# Mutating a nanobody against a thioredoxin family protein

The target, a thioredoxin family protein from Pseudodesulfovibrio (possibly one domain of it): MVKNIDPGMFDLELRTQDRPMLVAFLKRNDRYRMQEQALDDVARRYSGRVRCFLFDADFLEAAMKRFMVRGTPTFLLFEQGRETGRIIGETDSDGLDELLHSVLRSEPPAA

The starting binder, a 125-residue nanobody: QVQLVESGGGSVQAGGSLRLSCVASGDTSSIIAMGWFRQAPGKEREGVAALITGDGPTYYADSVKGRFTVSLDNAKNTVYLQMNSLKPEDTALYYCAAHSSKEVYKLRPKFFQYWGQGTQVTVSA

The two are predicted to dock like this:
């Protein structure tokens, strides 16, 4: 399940967990529901392995500045207390799967 | 098409420094991420450092954090890797890489579309 997260809870979750965090920055517009659905799909698929959050709308602008997010939607992946990747722009569950690939299994680089 | 050309590799003693450069040419306006990868003999190619263009964040492998700095000169379309406090285990062929128009950014080779020819860095004890 995707939970809302504010700055205080984000700092706590980042500090206290060994599982990856996927955090979405979304504006409420006509595309919001499709992006929220993609996030929900991934949250269910990776339940227990990845923690998925939607950044609280009341804190969105401040958080975007903090994390160098220039626009929405944007999805950030945190591992071991630091950001390891992001998706800039609209995506679907396949795109989110690609971002999460290194969390779930390692794959050797292709030549 | 984007072309990447690395320079700045060489031999140095442990504790020394090197600065790698990578000049991008061609359709450079589409580039949204640039970075450095390396491959030692018998090992897989690994991510070293990368940045998101437009004053975006930087990413570093744990093994180089605090010692290496990635930066970009937009005016010259050039990404740099400043390597300080070099160790023998940093010995590798270093590749410049760039990524455009794709949604997913990870410090993994499969997510980068364009590659340079590589420049050798050798660190002796």
């Amino acid at each position: 399940m995707v939970k809302n997260i504010d700055p205080g809870m984000f700092d706590l979750e980042l500090r206290t967990q060994d599982r990856p965090m996927l955090v979405a920055f979304l504006k409420r517009n006509d595309r919001y529901r499709m992006q929220e659905q993609a996030l929900d799909d991934v949250a269910r698929r990776y339940s227990g392995r990845v923690r998925c959050f939607l950044f609280d709308a009341d804190f969105l602008e401040a958080a975007m500045k903090r994390f160098m997010v220039r626009g929405t939607p944007t999805f950030l992946l945190f591992e071991q207390g630091r950001e390891t990747g992001r998706i800039i722009g609209e995506t679907d569950s396949d795109g989110l799967d690609e971002l999460l690939h290194s969390v779930l299994r390692s794959e050797p680089p292709a030549a | 098409q984007v072309q990447l050309v690395e320079s700045g590799g060489g031999s140095v003693q442990a504790g020394g420094s090197l600065r790698l450069s990578c000049v991008a040419s061609g359709d450079t306006s589409s580039i949204i991420a640039m970075g450095w990868f390396r491959q030692a003999p018998g090992k897989e190619r690994e991510g070293v450092a990368a940045l998101i263009t437009g004053d975006g964040p930087t990413y570093y492998a744990d093994s180089v954090k605090g010692r290496f700095t990635v930066s970009l000169d937009n005016a010259k379309n050039t990404v740099y890797l400043q390597m300080n406090s070099l160790k023998p285990e940093d010995t590798a062929l270093y590749y410049c890489a760039a990524h455009s128009s794709k949604e997913v950014y990870k410090l993994r080779p499969k997510f980068f579309q364009y590659w340079g020819q590589g420049t050798q860095v050798t660190v002796s004890a």

The site centers on a stretch of target strand from Arg82 to Ile88. On one side lies a helix carrying Gly95, Glu98, Leu99 and Ser102, and on the other a loop with Met68 and Arg70. The nanobody began with CDR3 against the strand and helix, and CDR2 reaching toward the loop.

Residues are numbered sequentially along each chain, without an antibody numbering scheme, and all mutations are in the binder. Every structure and outcome here was computed rather than measured, so real binding may differ.

## 1. Tyr105Asp

In CDR3, Tyr105 made a backbone-to-backbone hydrogen bond with target Arg86. With aspartate there, the variant ranked lower than the starting design and had no reliable pose. A backbone bond needs no particular side chain, so the ring may have helped shape the loop.

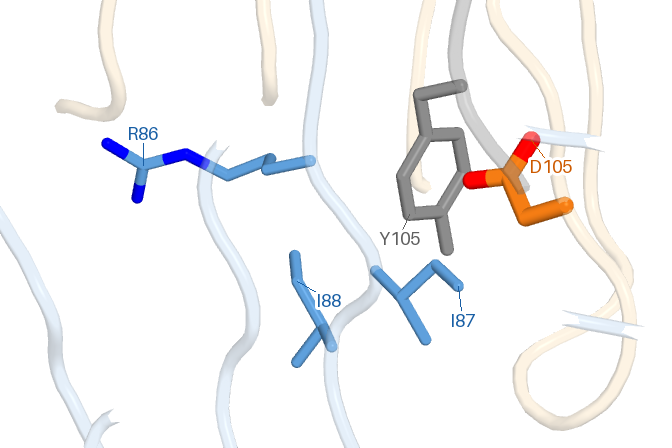
Tyr105Asp near target Arg86, Ile87 and Ile88, with the old side chain gray, the new one orange and target residues blue. Each close-up shows one of several predicted models, with close polar atoms joined by dashes; some don't hold up in repeat predictions, and the text doesn't count them.

## 2. Tyr105Arg

The same tyrosine, paired with target Arg86, became a long, positive arginine. The calculation disfavored it and could not place the binder with confidence. Since both charges fared poorly, the sign of the charge was probably not the issue.

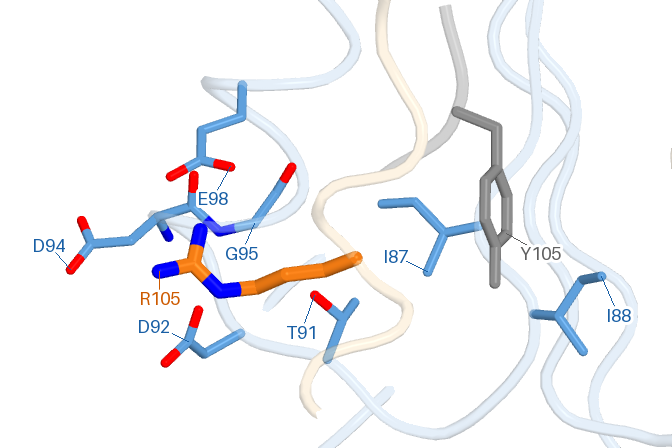
Tyr105Arg with target Ile87, Ile88 and Glu98.

## 3. Leu107Thr

Leu107 of CDR3 only grazed target Thr84. Computed binding went down with the smaller, more polar threonine, and the pose became uncertain. So faint a contact does not explain the loss.

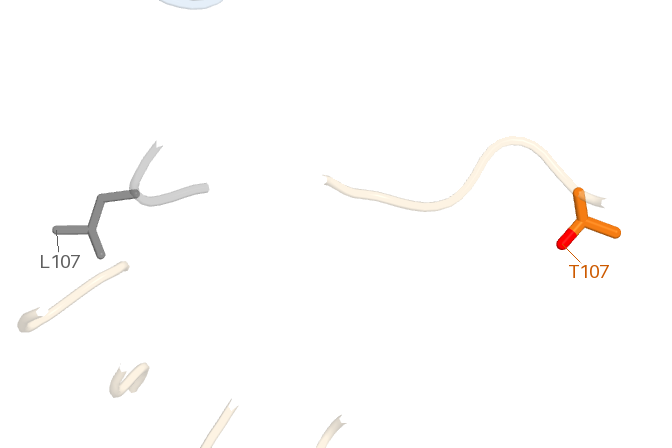
Leu107Thr, with no target residue near enough to draw.

## 4. Pro57Leu/Pro109Trp

Pro57 in CDR2 rested against target Met68 and Arg86, while Pro109 in CDR3 had no lasting target contact. The pair ranked lower, without a dependable pose. Prolines restrain the backbone, so either mutation could have loosened its loop.

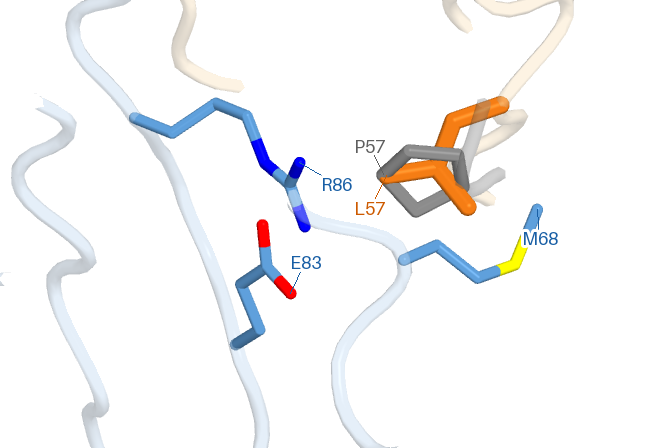
Pro57Leu beside target Met68, Glu83 and Arg86.

## 5. Tyr105Pro/Arg108Trp

Tyr105 supplied the backbone bond to target Arg86, and nearby Arg108 just brushed target Ser102. This variant was predicted to bind more weakly, in no well-defined position. Proline lacks a backbone NH and suits strand pairing poorly, though the tryptophan may share responsibility.

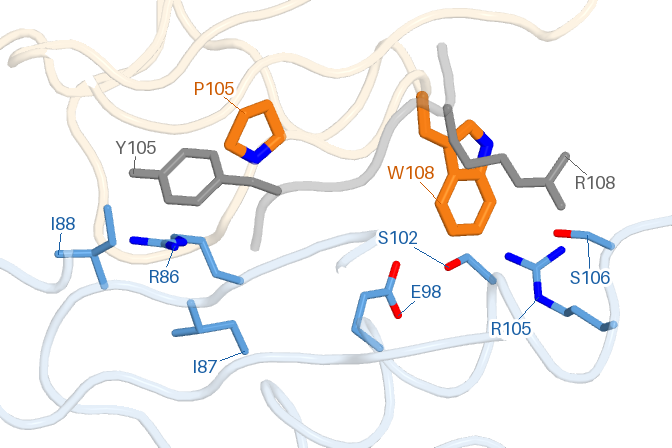
Tyr105Pro/Arg108Trp with target Arg86, Ile88, Glu98 and Ser102.

## 6. Tyr59Arg

Tyr59 in CDR2 hydrogen-bonded to target Glu83 and Arg86 and lay against Glu83 and Thr84. Arginine was disfavored and left the docking unresolved. It might have paired with the glutamate, but it would also have brought positive charge close to target Arg86.

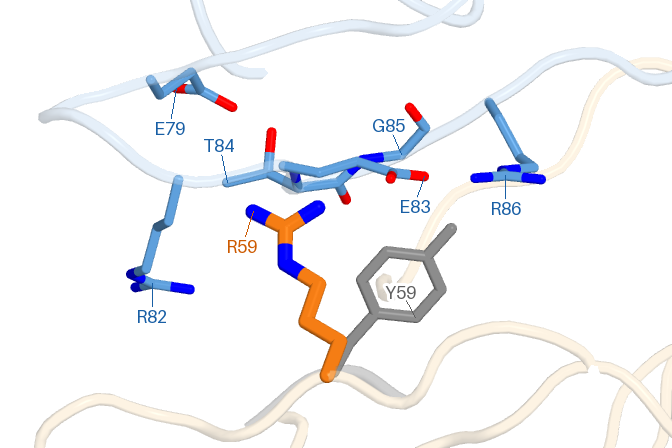
Tyr59Arg among target Arg82, Glu83, Thr84 and Arg86.

## 7. Leu107Ile/Phe111Val

In CDR3, Leu107 skimmed target Thr84 and Phe111 leaned on target Glu98. Replacing both lowered computed binding, and no trustworthy pose emerged. Losing the ring could have cost packing, but the two effects cannot be separated.

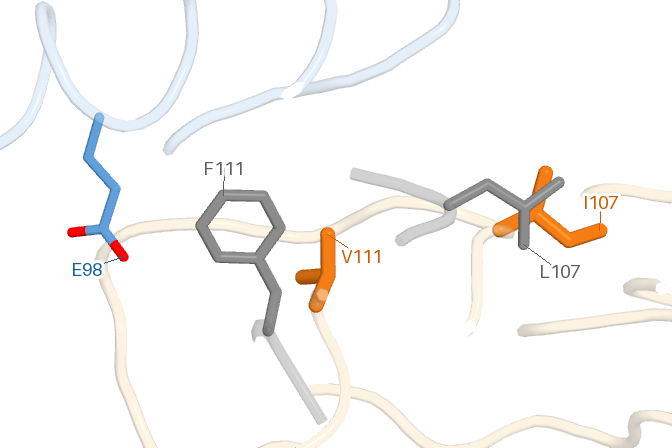
Leu107Ile/Phe111Val with target Glu98.

## 8. Tyr59Leu

Leucine replaced the tyrosine that hydrogen-bonded to target Glu83 and Arg86. It ranked lower, with the binder's placement in doubt. Taken with the arginine result, this suggests that the position benefits from a flat ring with a neutral polar tip.

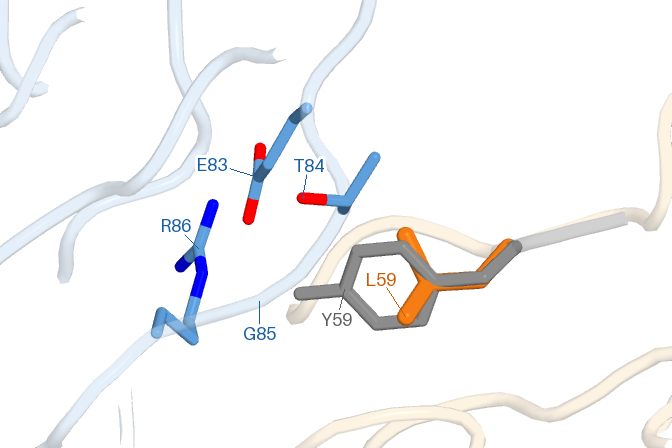
Tyr59Leu against target Glu83 through Arg86.

## 9. Tyr59Lys/Val104Tyr

Besides changing Tyr59, the partner of target Glu83 and Arg86, this variant enlarged CDR3's Val104, which nestled among target Ile87, Gly95, Glu98 and Leu99. The calculation disfavored the combination and found no convincing pose. Tyrosine may have been too bulky for that patch, although losing Tyr59 could have been enough.

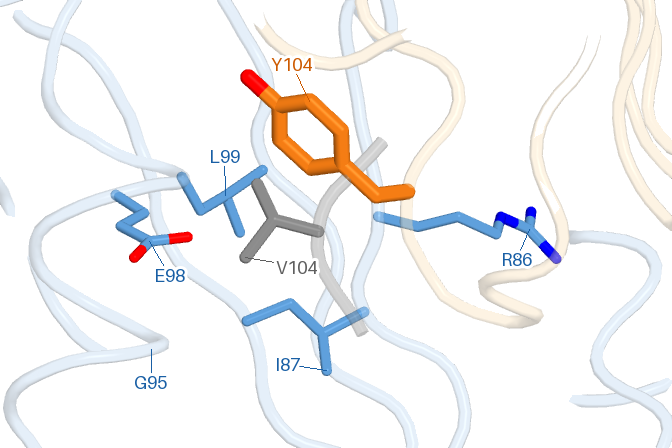
Val104Tyr by target Ile87, Gly95, Glu98 and Leu99.

## 10. Tyr105Gly

Glycine removed the side chain from the residue paired with target Arg86. Predicted binding weakened and the pose was again unreliable. As with aspartate and arginine, the loop may have missed the ring's support. The starting design remained the best design so far.

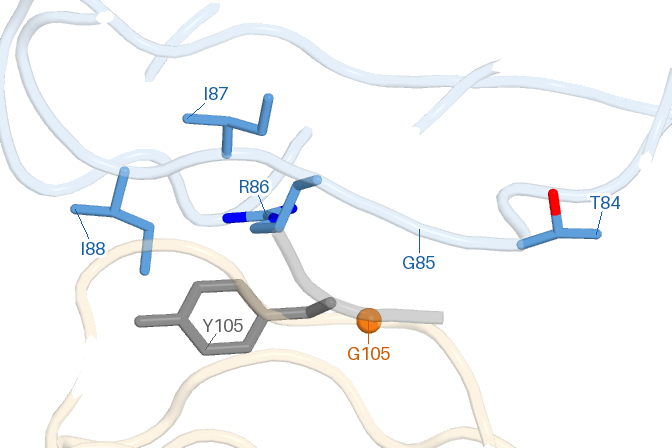
Tyr105Gly alongside target Thr84 through Ile88.

## 11. Lys102Asn/Lys106His

Both lysines sat in CDR3. Lys102 had no consistent target contact, whereas Lys106 formed a salt bridge with target Glu79, packed against Leu99 and hydrogen-bonded to Ser102. The variant ranked far higher and became the best design so far.

The pose shifted. Asn102 paired its backbone with target Ile88 and also hydrogen-bonded to the backbones of Ile88 and Glu90. His106 lay along target Glu83 through Arg86, bonding to Glu83 and pairing backbones with Thr84.

Between them, the loop slid by one residue. Val104 took over the backbone bond to target Arg86, Glu103 moved against target Ile87 and Glu98, and Tyr105 now faced target Leu99. Longer pairing with the strand probably drove the gain, though neither mutation can be credited alone.

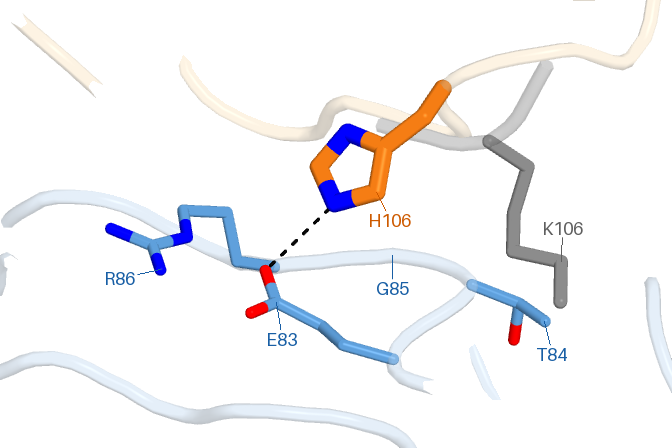
Lys106His along target Glu83, Thr84, Gly85 and Arg86.

## 12. Val104Met

Val104 now paired with target Arg86 through its backbone. Methionine brought computed binding down, even though it kept that bond and added packing against target Arg86 and Ile88. The contacts do not account for this, but valine's branched side chain may better support a strand conformation.

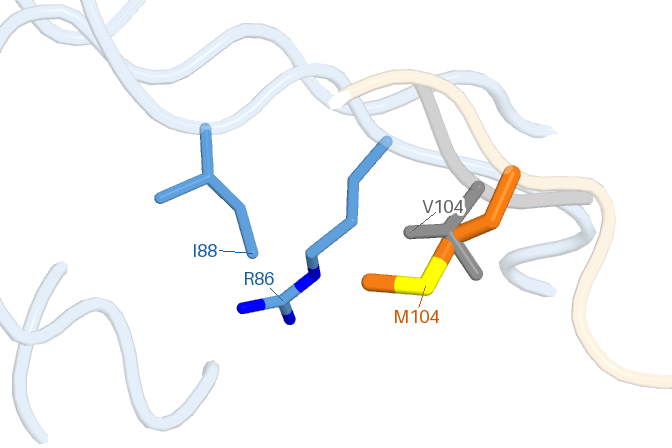
Val104Met next to target Arg86 and Ile88.

## 13. Gly54Thr/Tyr105Phe

The backbone of CDR2's Gly54 bonded to target Arg70. Tyr105 packed against target Leu77, Thr84, Leu99 and Val103 and hydrogen-bonded to Glu79. Changing both was disfavored.

Thr54 hardly reached the arginine, and the pose moved. Phe105 paired with target Arg86, as in the starting arrangement, while Asn102 lost its bonds to target Ile88. That slip likely mattered, but either mutation could have caused it.

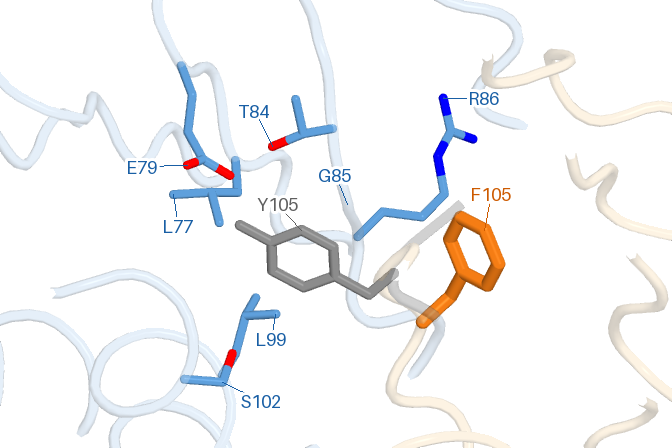
Tyr105Phe with target Leu77, Glu79, Thr84, Arg86 and Leu99.

## 14. Gly56Phe

Gly56 in CDR2 made only glancing contact with target Met68. With phenylalanine, the nanobody was predicted to bind much more weakly. The ring packed against target Arg70 and Ile88, but Gly54 lost its bond to Arg70, and Glu103 and His106 lost some packing. The loop may need glycine's flexibility or small size here.

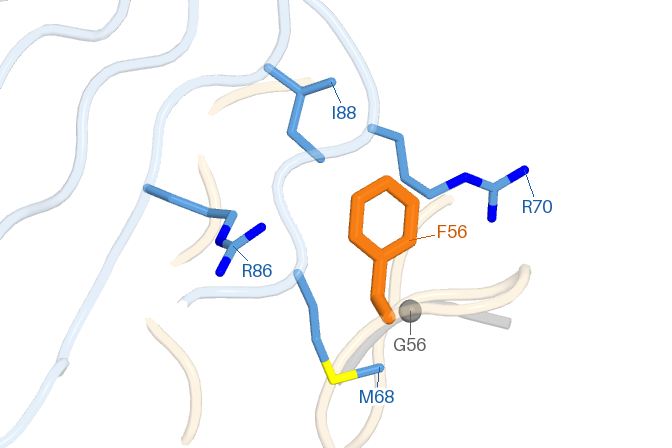
Gly56Phe near target Met68, Arg70, Arg86 and Ile88.

## 15. Tyr105His

This variant changed only Tyr105, which sat among target Leu77, Thr84, Leu99 and Val103 and bonded to Glu79. Histidine was favored by the calculation and was carried forward.

His105 packed against target Leu99 and hydrogen-bonded to Ser102, while the binder's Arg108 lost a salt bridge to target Glu79. A compact ring that can still hydrogen-bond may fit better beside the helix, a setting the earlier aspartate, arginine and glycine mutations were not tested in.

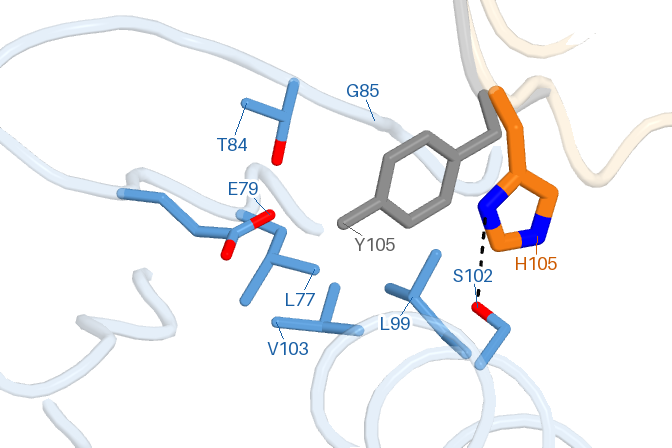
Tyr105His with target Leu77, Glu79, Leu99 and Ser102.

## 16. Arg108Ile

Arg108 hydrogen-bonded to the backbone of target Ser102. The isoleucine variant ranked lower, and its new side chain scarcely met the serine. A short hydrocarbon cannot supply that bond, which plausibly explains the drop.

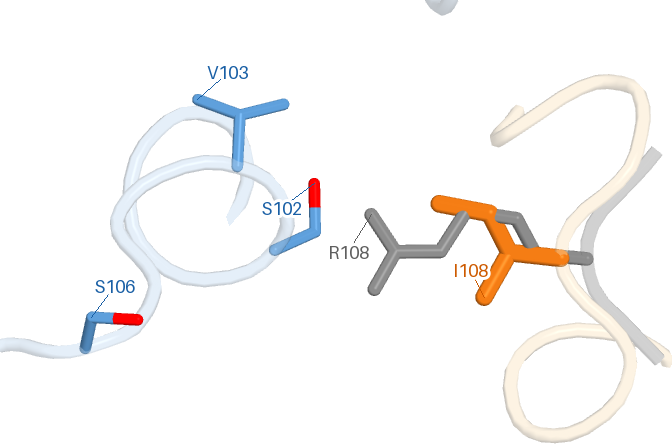
Arg108Ile near target Ser102, Val103 and Ser106.

## 17. Glu103Ile

Glu103 lay against target Ile87, Glu98 and Leu99 and bonded to the Leu99 backbone, with its negative charge close to that of Glu98. Computed binding rose sharply with isoleucine, making this the best design so far.

Ile103 packed against target Ile87, Gly95, Glu98 and Leu99, the patch Val104 had originally filled. It probably helped both by removing charge repulsion and by covering a largely nonpolar surface. His105 and Arg108 gave up their bonds to target Ser102, while His105 gained one to the target's Leu99 backbone and Asp55 one to its Arg70.

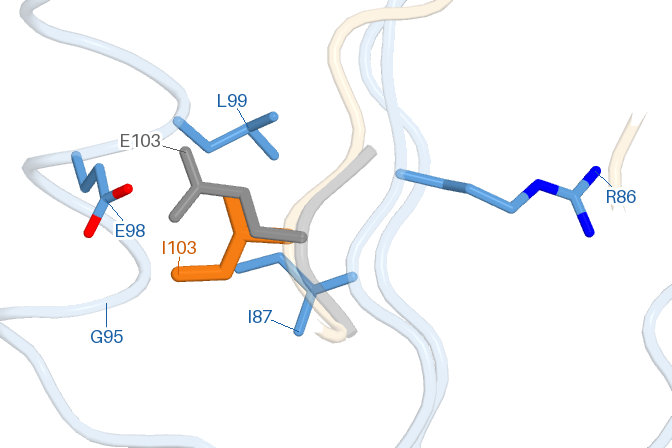
Glu103Ile among target Ile87, Gly95, Glu98 and Leu99.

## 18. Asp55Glu/Pro57Ala

In CDR2, Asp55 bonded through its backbone to target Arg70, and Pro57 touched target Met68. The ranking stayed about the same, and the mutations were not kept.

Glu55 bonded to the target's Arg70 backbone, packed against Arg70 and Ile88, and formed a salt bridge with Arg86. Ala57 still met target Met68. Exposed salt bridges often add little, or a more flexible loop may have offset the gain.

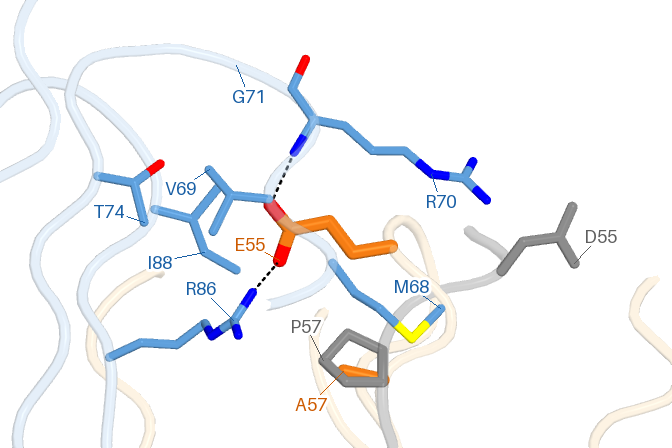
Asp55Glu/Pro57Ala with target Met68, Arg70, Arg86 and Ile88.

## 19. Leu107Phe

By now Leu107 had no persistent contact with the target. Phenylalanine left predicted binding essentially unchanged and was not adopted. It packed against target Arg82 and Thr84, and His105 gained bonds to target Glu79 and Thr84. However, Ile103, His105 and His106 each lost other contacts, so the changes may have cancelled.

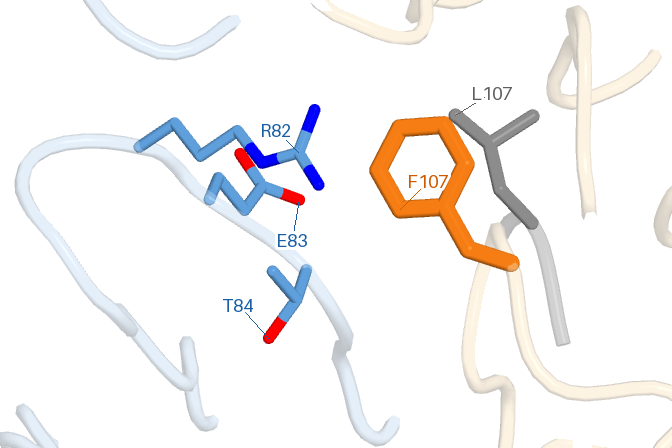
Leu107Phe beside target Arg82, Glu83 and Thr84.

## What this target wants from a binder

The best design overall was variant 17, carrying Lys102Asn/Glu103Ile/Tyr105His/Lys106His. It ranked far above the start, with a confidently predicted interface.

Its sequence: QVQLVESGGGSVQAGGSLRLSCVASGDTSSIIAMGWFRQAPGKEREGVAALITGDGPTYYADSVKGRFTVSLDNAKNTVYLQMNSLKPEDTALYYCAAHSSNIVHHLRPKFFQYWGQGTQVTVSA

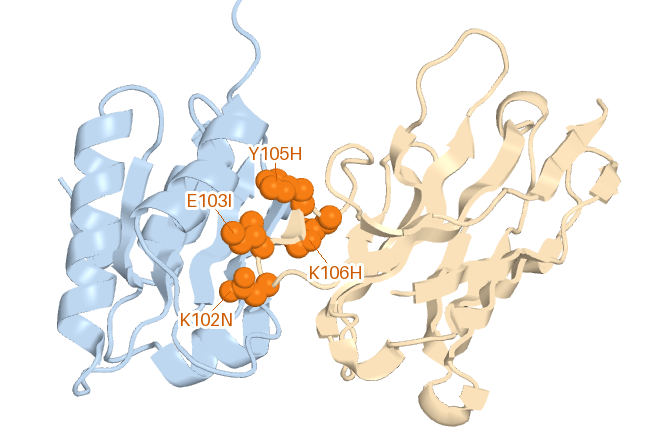
The final complex, with the target pale blue, the binder pale orange and side chains that differ from the start as orange spheres.

The predictions favor a CDR3 that runs along the target's strand, with binder positions 102, 104 and 106 pairing their backbones with target Ile88, Arg86 and Thr84. Asparagine at 102 and histidine at 106, introduced together, add further hydrogen bonds, and valine is preferred to methionine at 104.

The intervening side chains face the target's helix. Binder position 103 is best served by a branched hydrophobe on the patch formed by target Ile87, Gly95, Glu98 and Leu99. Position 105 favors a small polar ring beside target Leu99, and arginine outranked isoleucine at 108.

Outside CDR3, the favored design keeps Tyr59 bonded to target Glu83 and Arg86, the Gly54 and Asp55 backbones bonded to target Arg70, and framework Asp62 in a salt bridge with target Arg82.

The calculations argue against a negative charge facing target Glu98, a bulky residue at binder position 56, and replacing Tyr59. They also give little reason to chase extra contacts at the rim, since those added at binder positions 55 and 107 brought no net gain in predicted binding.